Substitutions in a minibinder against a DSBA-like thioredoxin domain

The target is a DSBA-like thioredoxin domain-containing protein from Alphaproteobacteria.

Target sequence: MPRFTYLYDTYCGWCYAGAPVISALVEAGAEVEMHHRWLFAPEHAQTMGSGLGRMIEQHDARAEQLSGQPFSETYRENILRAPEERLESTLTAQAAALVHDQGAKVEMALARRLQKARWEEGRSAQDAAYIEQILSDEFDTSTALSDASDAARAMAQETERLMHQYGLSGVPVLIMERDETLYNIALSDYYNRPEEITTLLR

Starting binder sequence: DDSFSLILFQYEKDNNLYRYVFDSKSGLVKAYRKDLDTGEETFLDEMTVKEYYKYMFDNLGDYYYDSGYIFYYYYYFYN

Every structure and every change in binding here is computed, not measured.

The binder's Ile7, in its first strand, forms backbone hydrogen bonds with the target's Leu182 and Asn184 and rests against Tyr183. Is predicted binding gained or reduced with Ile7 to Phe? Greatly reduced. The variant cannot be placed reliably on the target, and the starting design remains the running best. A β-branched side chain suits a strand, and the bulkier ring may disturb the pairing.

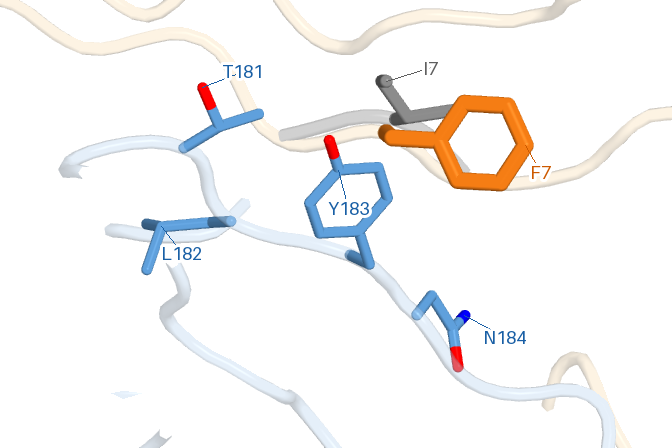
Ile7 to Phe beside target residues Thr181 to Asn184, with the old side chain gray, the new one orange and the target's residues blue. The close-ups each come from a single predicted structure, whose polar contacts are dashed; only those that persist from model to model count as bonds in the text.

The binder's Leu6 nestles among the target's Tyr166, Leu168, Ile175 and Leu182 to Asn184, while its Tyr53 hydrogen-bonds to the backbone of target Gly167 and touches Ser169. How would predicted binding shift with Leu6 to Ile and Tyr53 to Lys? It would likely weaken sharply. No trustworthy binding position emerges. Altered branching in a largely hydrophobic pocket or the loss of the ring could be responsible.

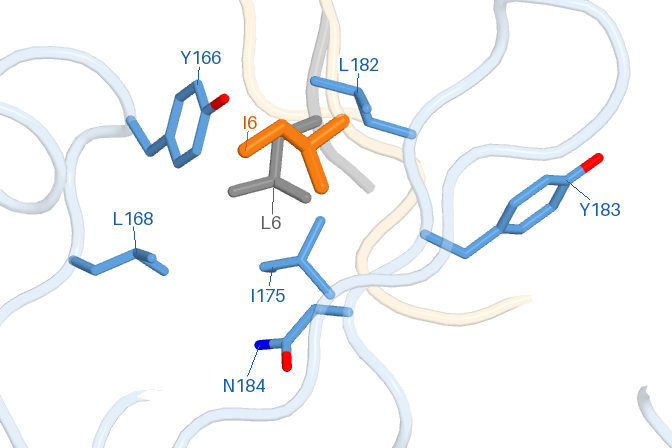
Leu6 to Ile among target Tyr166, Leu168, Ile175 and Leu182 to Asn184.

Tyr74, in the binder's third helix, has no consistent contact with the target. What consequence does Tyr74 to Asp have? Predicted binding becomes stronger, and this variant becomes the running best. Asp74 finds no lasting partner either, and the binder's Asp66 loses touch with target Leu66 and Tyr191, so the contacts do not explain the gain.

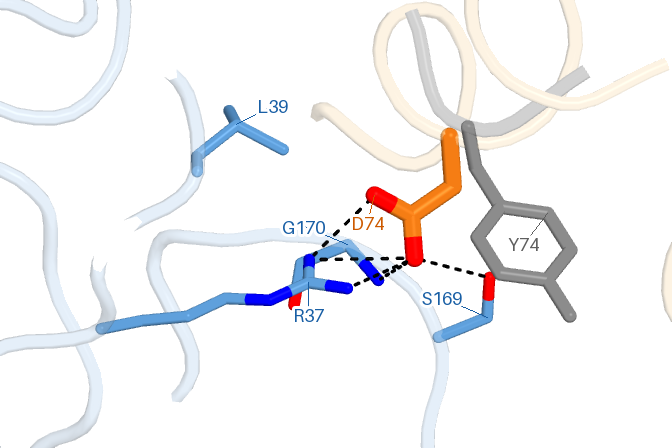
Tyr74 to Asp, with target Arg37, Leu39, Ser169 and Gly170.

The binder's Tyr53 now bonds to the backbone of target Gly167 and lies against Leu168, and its Ser67 grazes target Tyr191. Would a variant with Tyr53 to His and Ser67 to Gly beat the running best? Probably not; it is predicted to fall far short. His53 keeps the hydrogen bond but leaves Leu168, and Gly67 has no regular contact. The smaller ring may cover too little surface, or glycine may loosen the second helix.

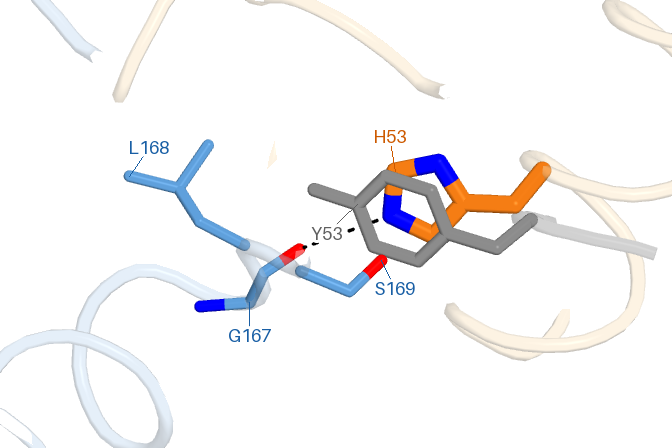
Tyr53 to His beside target Gly167, Leu168 and Ser169.

If Tyr53 to Leu alone were made, replacing the binder's link to target Gly167 and Leu168, would you expect a stronger or weaker binder? Much weaker, by prediction. Leu53 makes no lasting contact, and the binder moves on the target. Hydrophobicity alone seems insufficient, since leucine has neither tyrosine's reach nor its hydroxyl.

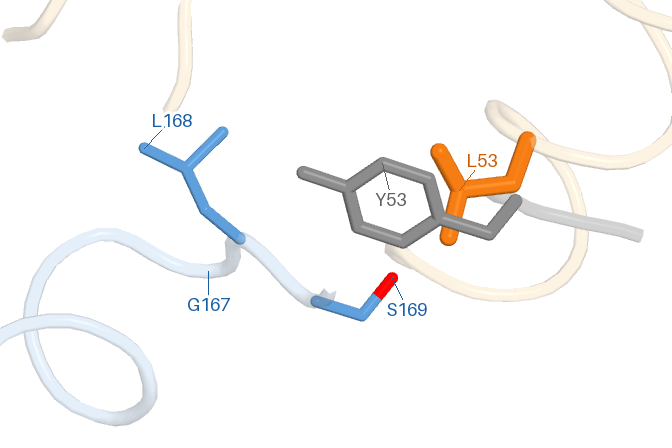
Tyr53 to Leu, with target Gly167, Leu168 and Ser169.

Ile70, in the binder's third helix, does not reliably touch the target. How does the Ile70 to Gly variant fare against the running best? It is predicted to fare better, and it is carried forward. The binder repositions, Gly70 forms a backbone hydrogen bond with target Val171, and the binder's Tyr69 meets target Cys12, Trp14 and Met55. Removing the side chain probably lets the backbone approach more closely.

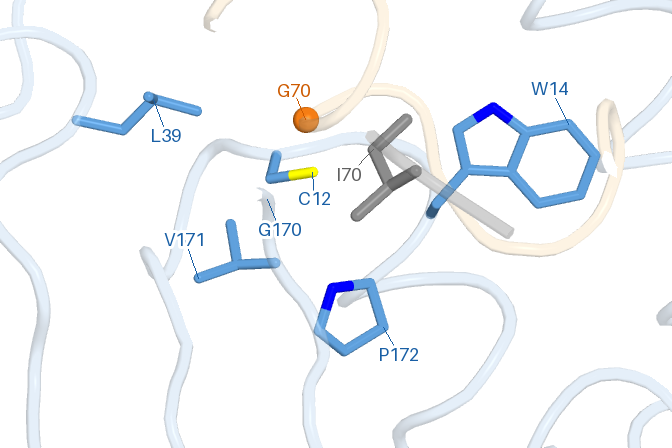
Ile70 to Gly near target Cys12, Trp14, Leu39 and Gly170 to Pro172.

The binder's Tyr53 now bonds to the backbone at target Gly167 and Ser169 and rests against Leu168 and Ser169. Is predicted binding gained or reduced with Tyr53 to Asn? Reduced. Asn53 keeps only a hydrogen bond to Ser169, and the binder's Tyr69 leaves target Met55. Together with the earlier substitutions here, this suggests the site needs both a broad ring and a polar tip.

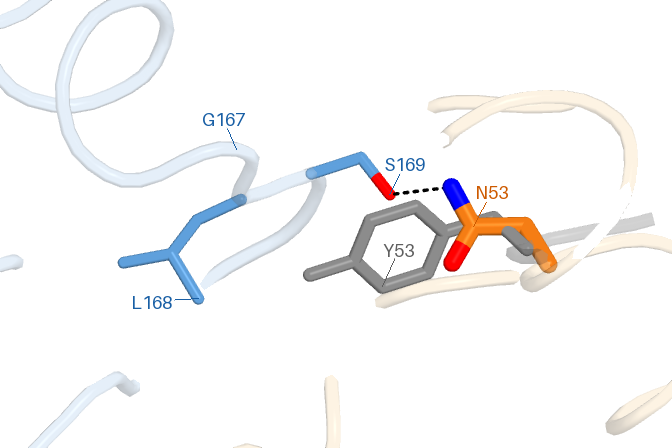
Tyr53 to Asn next to target Gly167, Leu168 and Ser169.

Phe4, in a loop of the binder, sits against the target's Gln165, Tyr166 and Leu182. How would predicted binding shift with Phe4 to Tyr? It would likely weaken. Tyr4 gains a hydrogen bond to the Gln165 backbone but leaves Leu182. The binder's Leu6 also loses target Tyr183, and its Gly70 loses the bond to target Val171. The hydroxyl may draw the ring out of its hydrophobic seat.

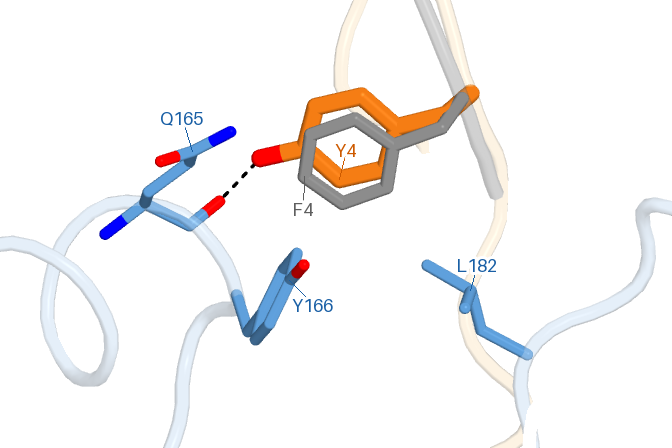
Phe4 to Tyr, with target Gln165, Tyr166 and Leu182.

Val49, in the binder's first helix, lies against target Gly167. What consequence does Val49 to Glu have? Predicted binding becomes much weaker. Glu49 still touches Gly167, while the binder's Tyr73 replaces Tyr69 against target Met55. The likely cost is a charge pressed against a loop with no positive partner for it.

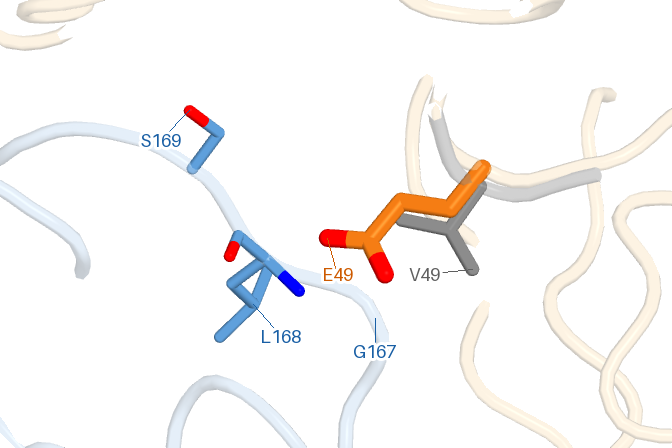
Val49 to Glu beside target Gly167, Leu168 and Ser169.

The binder's Tyr69 touches target Cys12, Trp14, Phe40, Met55, Ile56 and His59, and its Phe71 brushes target Ser169 and Gly170. Would a variant with Tyr69 to Thr and Phe71 to Leu beat the running best? Probably not; it is predicted to fall short. Thr69 only skims target Trp14, Val171, Pro172 and Tyr191, and Leu71 rests on Ser169. The binder moves, and the salt bridge from its Asp66 to target Arg62 is among the losses. Threonine may be too small for this largely hydrophobic pocket, though either substitution could contribute.

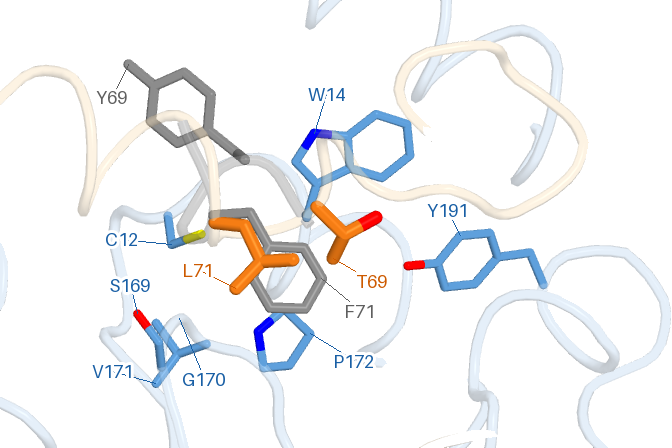
Tyr69 to Thr and Phe71 to Leu, with target Cys12, Trp14, Ser169 to Pro172 and Tyr191.

The binder's Asp66 forms a salt bridge with target Arg62, touches Trp14 and Leu66, and bonds through its backbone to Tyr191. Its Tyr72 leans on target His59. If Asp66 to Tyr and Tyr72 to Leu were made, would you expect a stronger or weaker binder? Neither; predicted binding is comparable, and the running best stands. Tyr66 lies against target Trp14, His59 and Arg62, while Leu72 only brushes His59. The new aromatic surface may offset the lost salt bridge and backbone bonds, including that of the binder's Gly70.

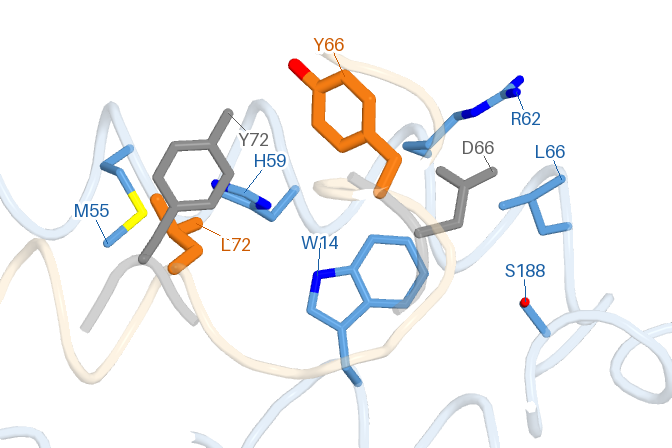
Asp66 to Tyr and Tyr72 to Leu, with target Trp14, Met55, His59, Arg62, Leu66 and Ser188.

How does a variant with Phe4 to Trp, at the binder's contact with target Gln165, Tyr166 and Leu182, compare with the running best? It is predicted to fare worse. Trp4 keeps those partners, but the binder's Leu6 leaves target Ile175, and the third helix trades some contacts for others. As with tyrosine, a side chain larger than phenylalanine seems to unsettle the packing around Leu6.

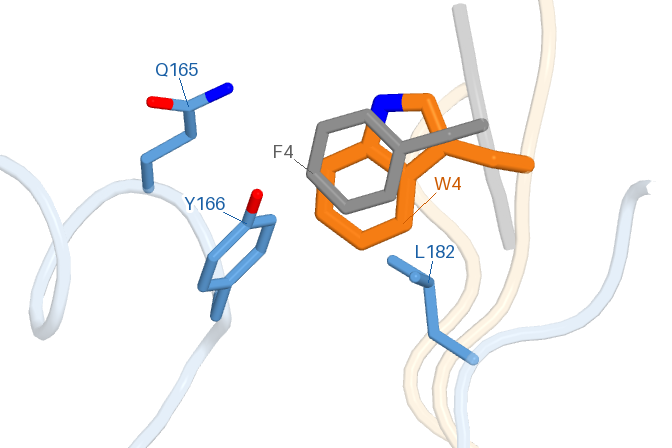
Phe4 to Trp against target Gln165, Tyr166 and Leu182.

Neither Phe57 nor Tyr76 of the binder stays in contact with the target. Is predicted binding gained or reduced with Phe57 to Lys and Tyr76 to Phe? Gained, and both substitutions join the running best. Lys57 has no regular partner, but Phe76 meets target Leu39 and His44. The binder resettles: its Asp62 forms a salt bridge with target Arg62 and its Phe71 reaches target Trp14, while its Val49 leaves target Gly167. Phenylalanine may suit the nonpolar surface of Leu39, and lysine may suit solvent exposure, but their effects cannot be separated.

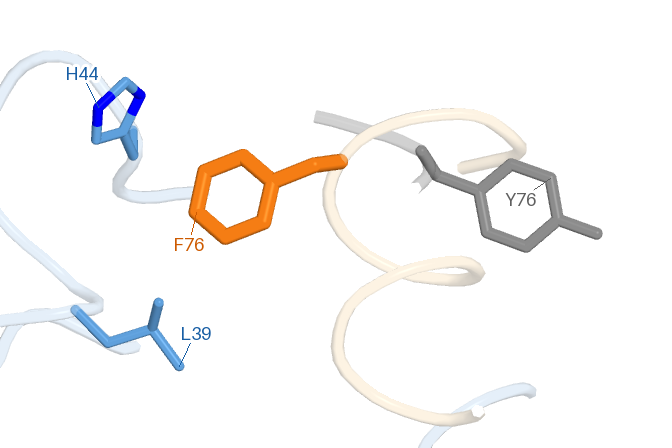
Tyr76 to Phe, with target Leu39 and His44.

The binder's Tyr69 now rests on target Ser169, and its Phe76 on target Leu39 and His44. How would predicted binding shift with Tyr69 to His and Phe76 to Trp? It would likely weaken. His69 hydrogen-bonds to target Asn184, while Trp76 bonds to Gln46 and lies along Gly51, Leu52 and Met55. The binder moves and loses the salt bridge from its Asp62. The new bonds apparently do not repay this rearrangement, which either substitution could drive.

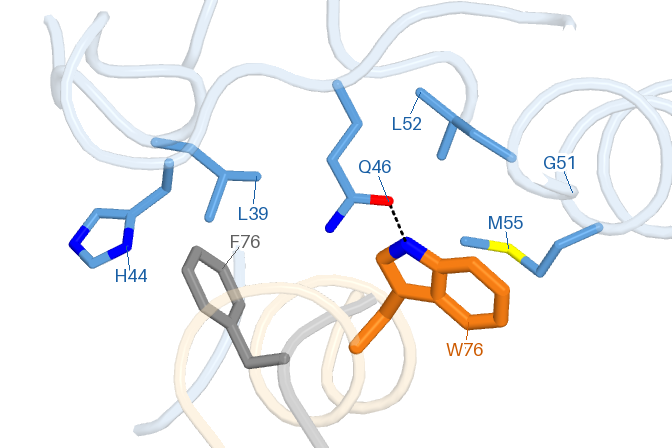
Phe76 to Trp, with target Leu39, His44, Gln46, Gly51, Leu52 and Met55.

Phe22, in the binder's second strand, touches target Tyr166. What consequence does Phe22 to Gln have? Predicted binding becomes weaker, so the running best is kept. Gln22 only grazes target Gln165, Tyr166 and Gly167. A flexible amide probably covers the tyrosine less well than a ring does.

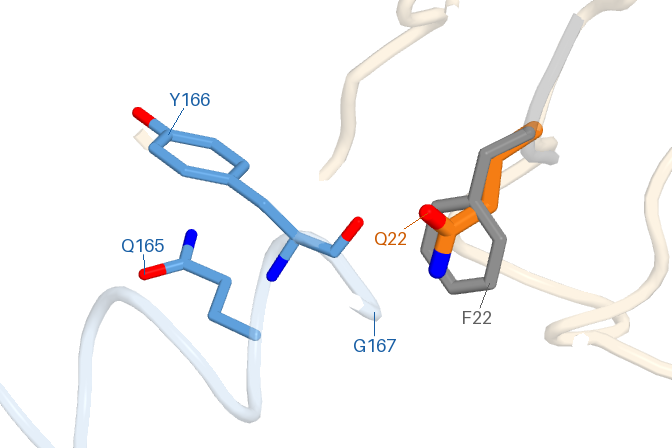
Phe22 to Gln near target Gln165, Tyr166 and Gly167.

The best design overall carries Phe57 to Lys, Ile70 to Gly, Tyr74 to Asp and Tyr76 to Phe. It is predicted to bind far better than the start, with a confidently modelled interface.

Final binder sequence: DDSFSLILFQYEKDNNLYRYVFDSKSGLVKAYRKDLDTGEETFLDEMTVKEYYKYMKDNLGDYYYDSGYGFYYDYFFYN

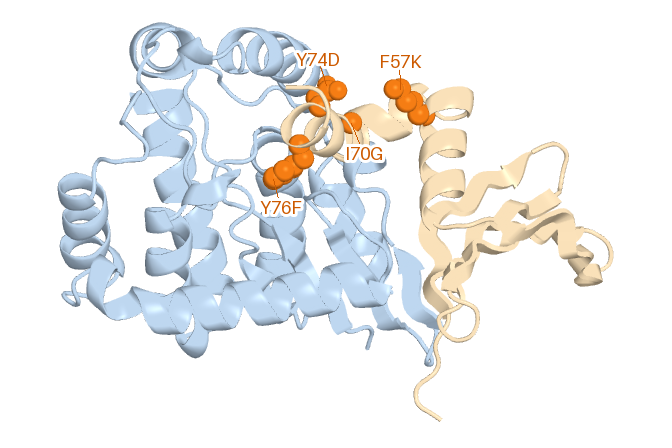
The final complex, with the target pale blue, the binder pale orange and the side chains that differ from the start as orange spheres.

The predictions favor a binder strand that pairs with target Leu182 and Asn184 through Ile7 and Leu8. Beside it, they favor the binder's nonpolar Phe4, Leu6 and Phe22 around target Tyr166, and its Tyr53 bonding to the backbone of target Gly167.

In the final model, the binder's acidic Asp62 and Asp66 pair with target Arg62, although the Asp66 salt bridge may be replaceable. The third helix supplies aromatic rings: Phe71 against target Trp14, Phe40, Met55 and His59, Tyr72 and Phe76 against Leu39, and Tyr75 against Phe40, His44, Gln46, Leu52 and Met55. The binder's Asp74 now hydrogen-bonds to target His59. Glycine is favored at binder position 70, though its bond to target Val171 does not persist.

The predictions disfavor larger rings at binder position 4, phenylalanine at 7, a polar amide at 22, a negative charge at 49, and every replacement tried for Tyr53. They also caution against giving up well-fitted hydrophobic packing for a new hydrogen bond.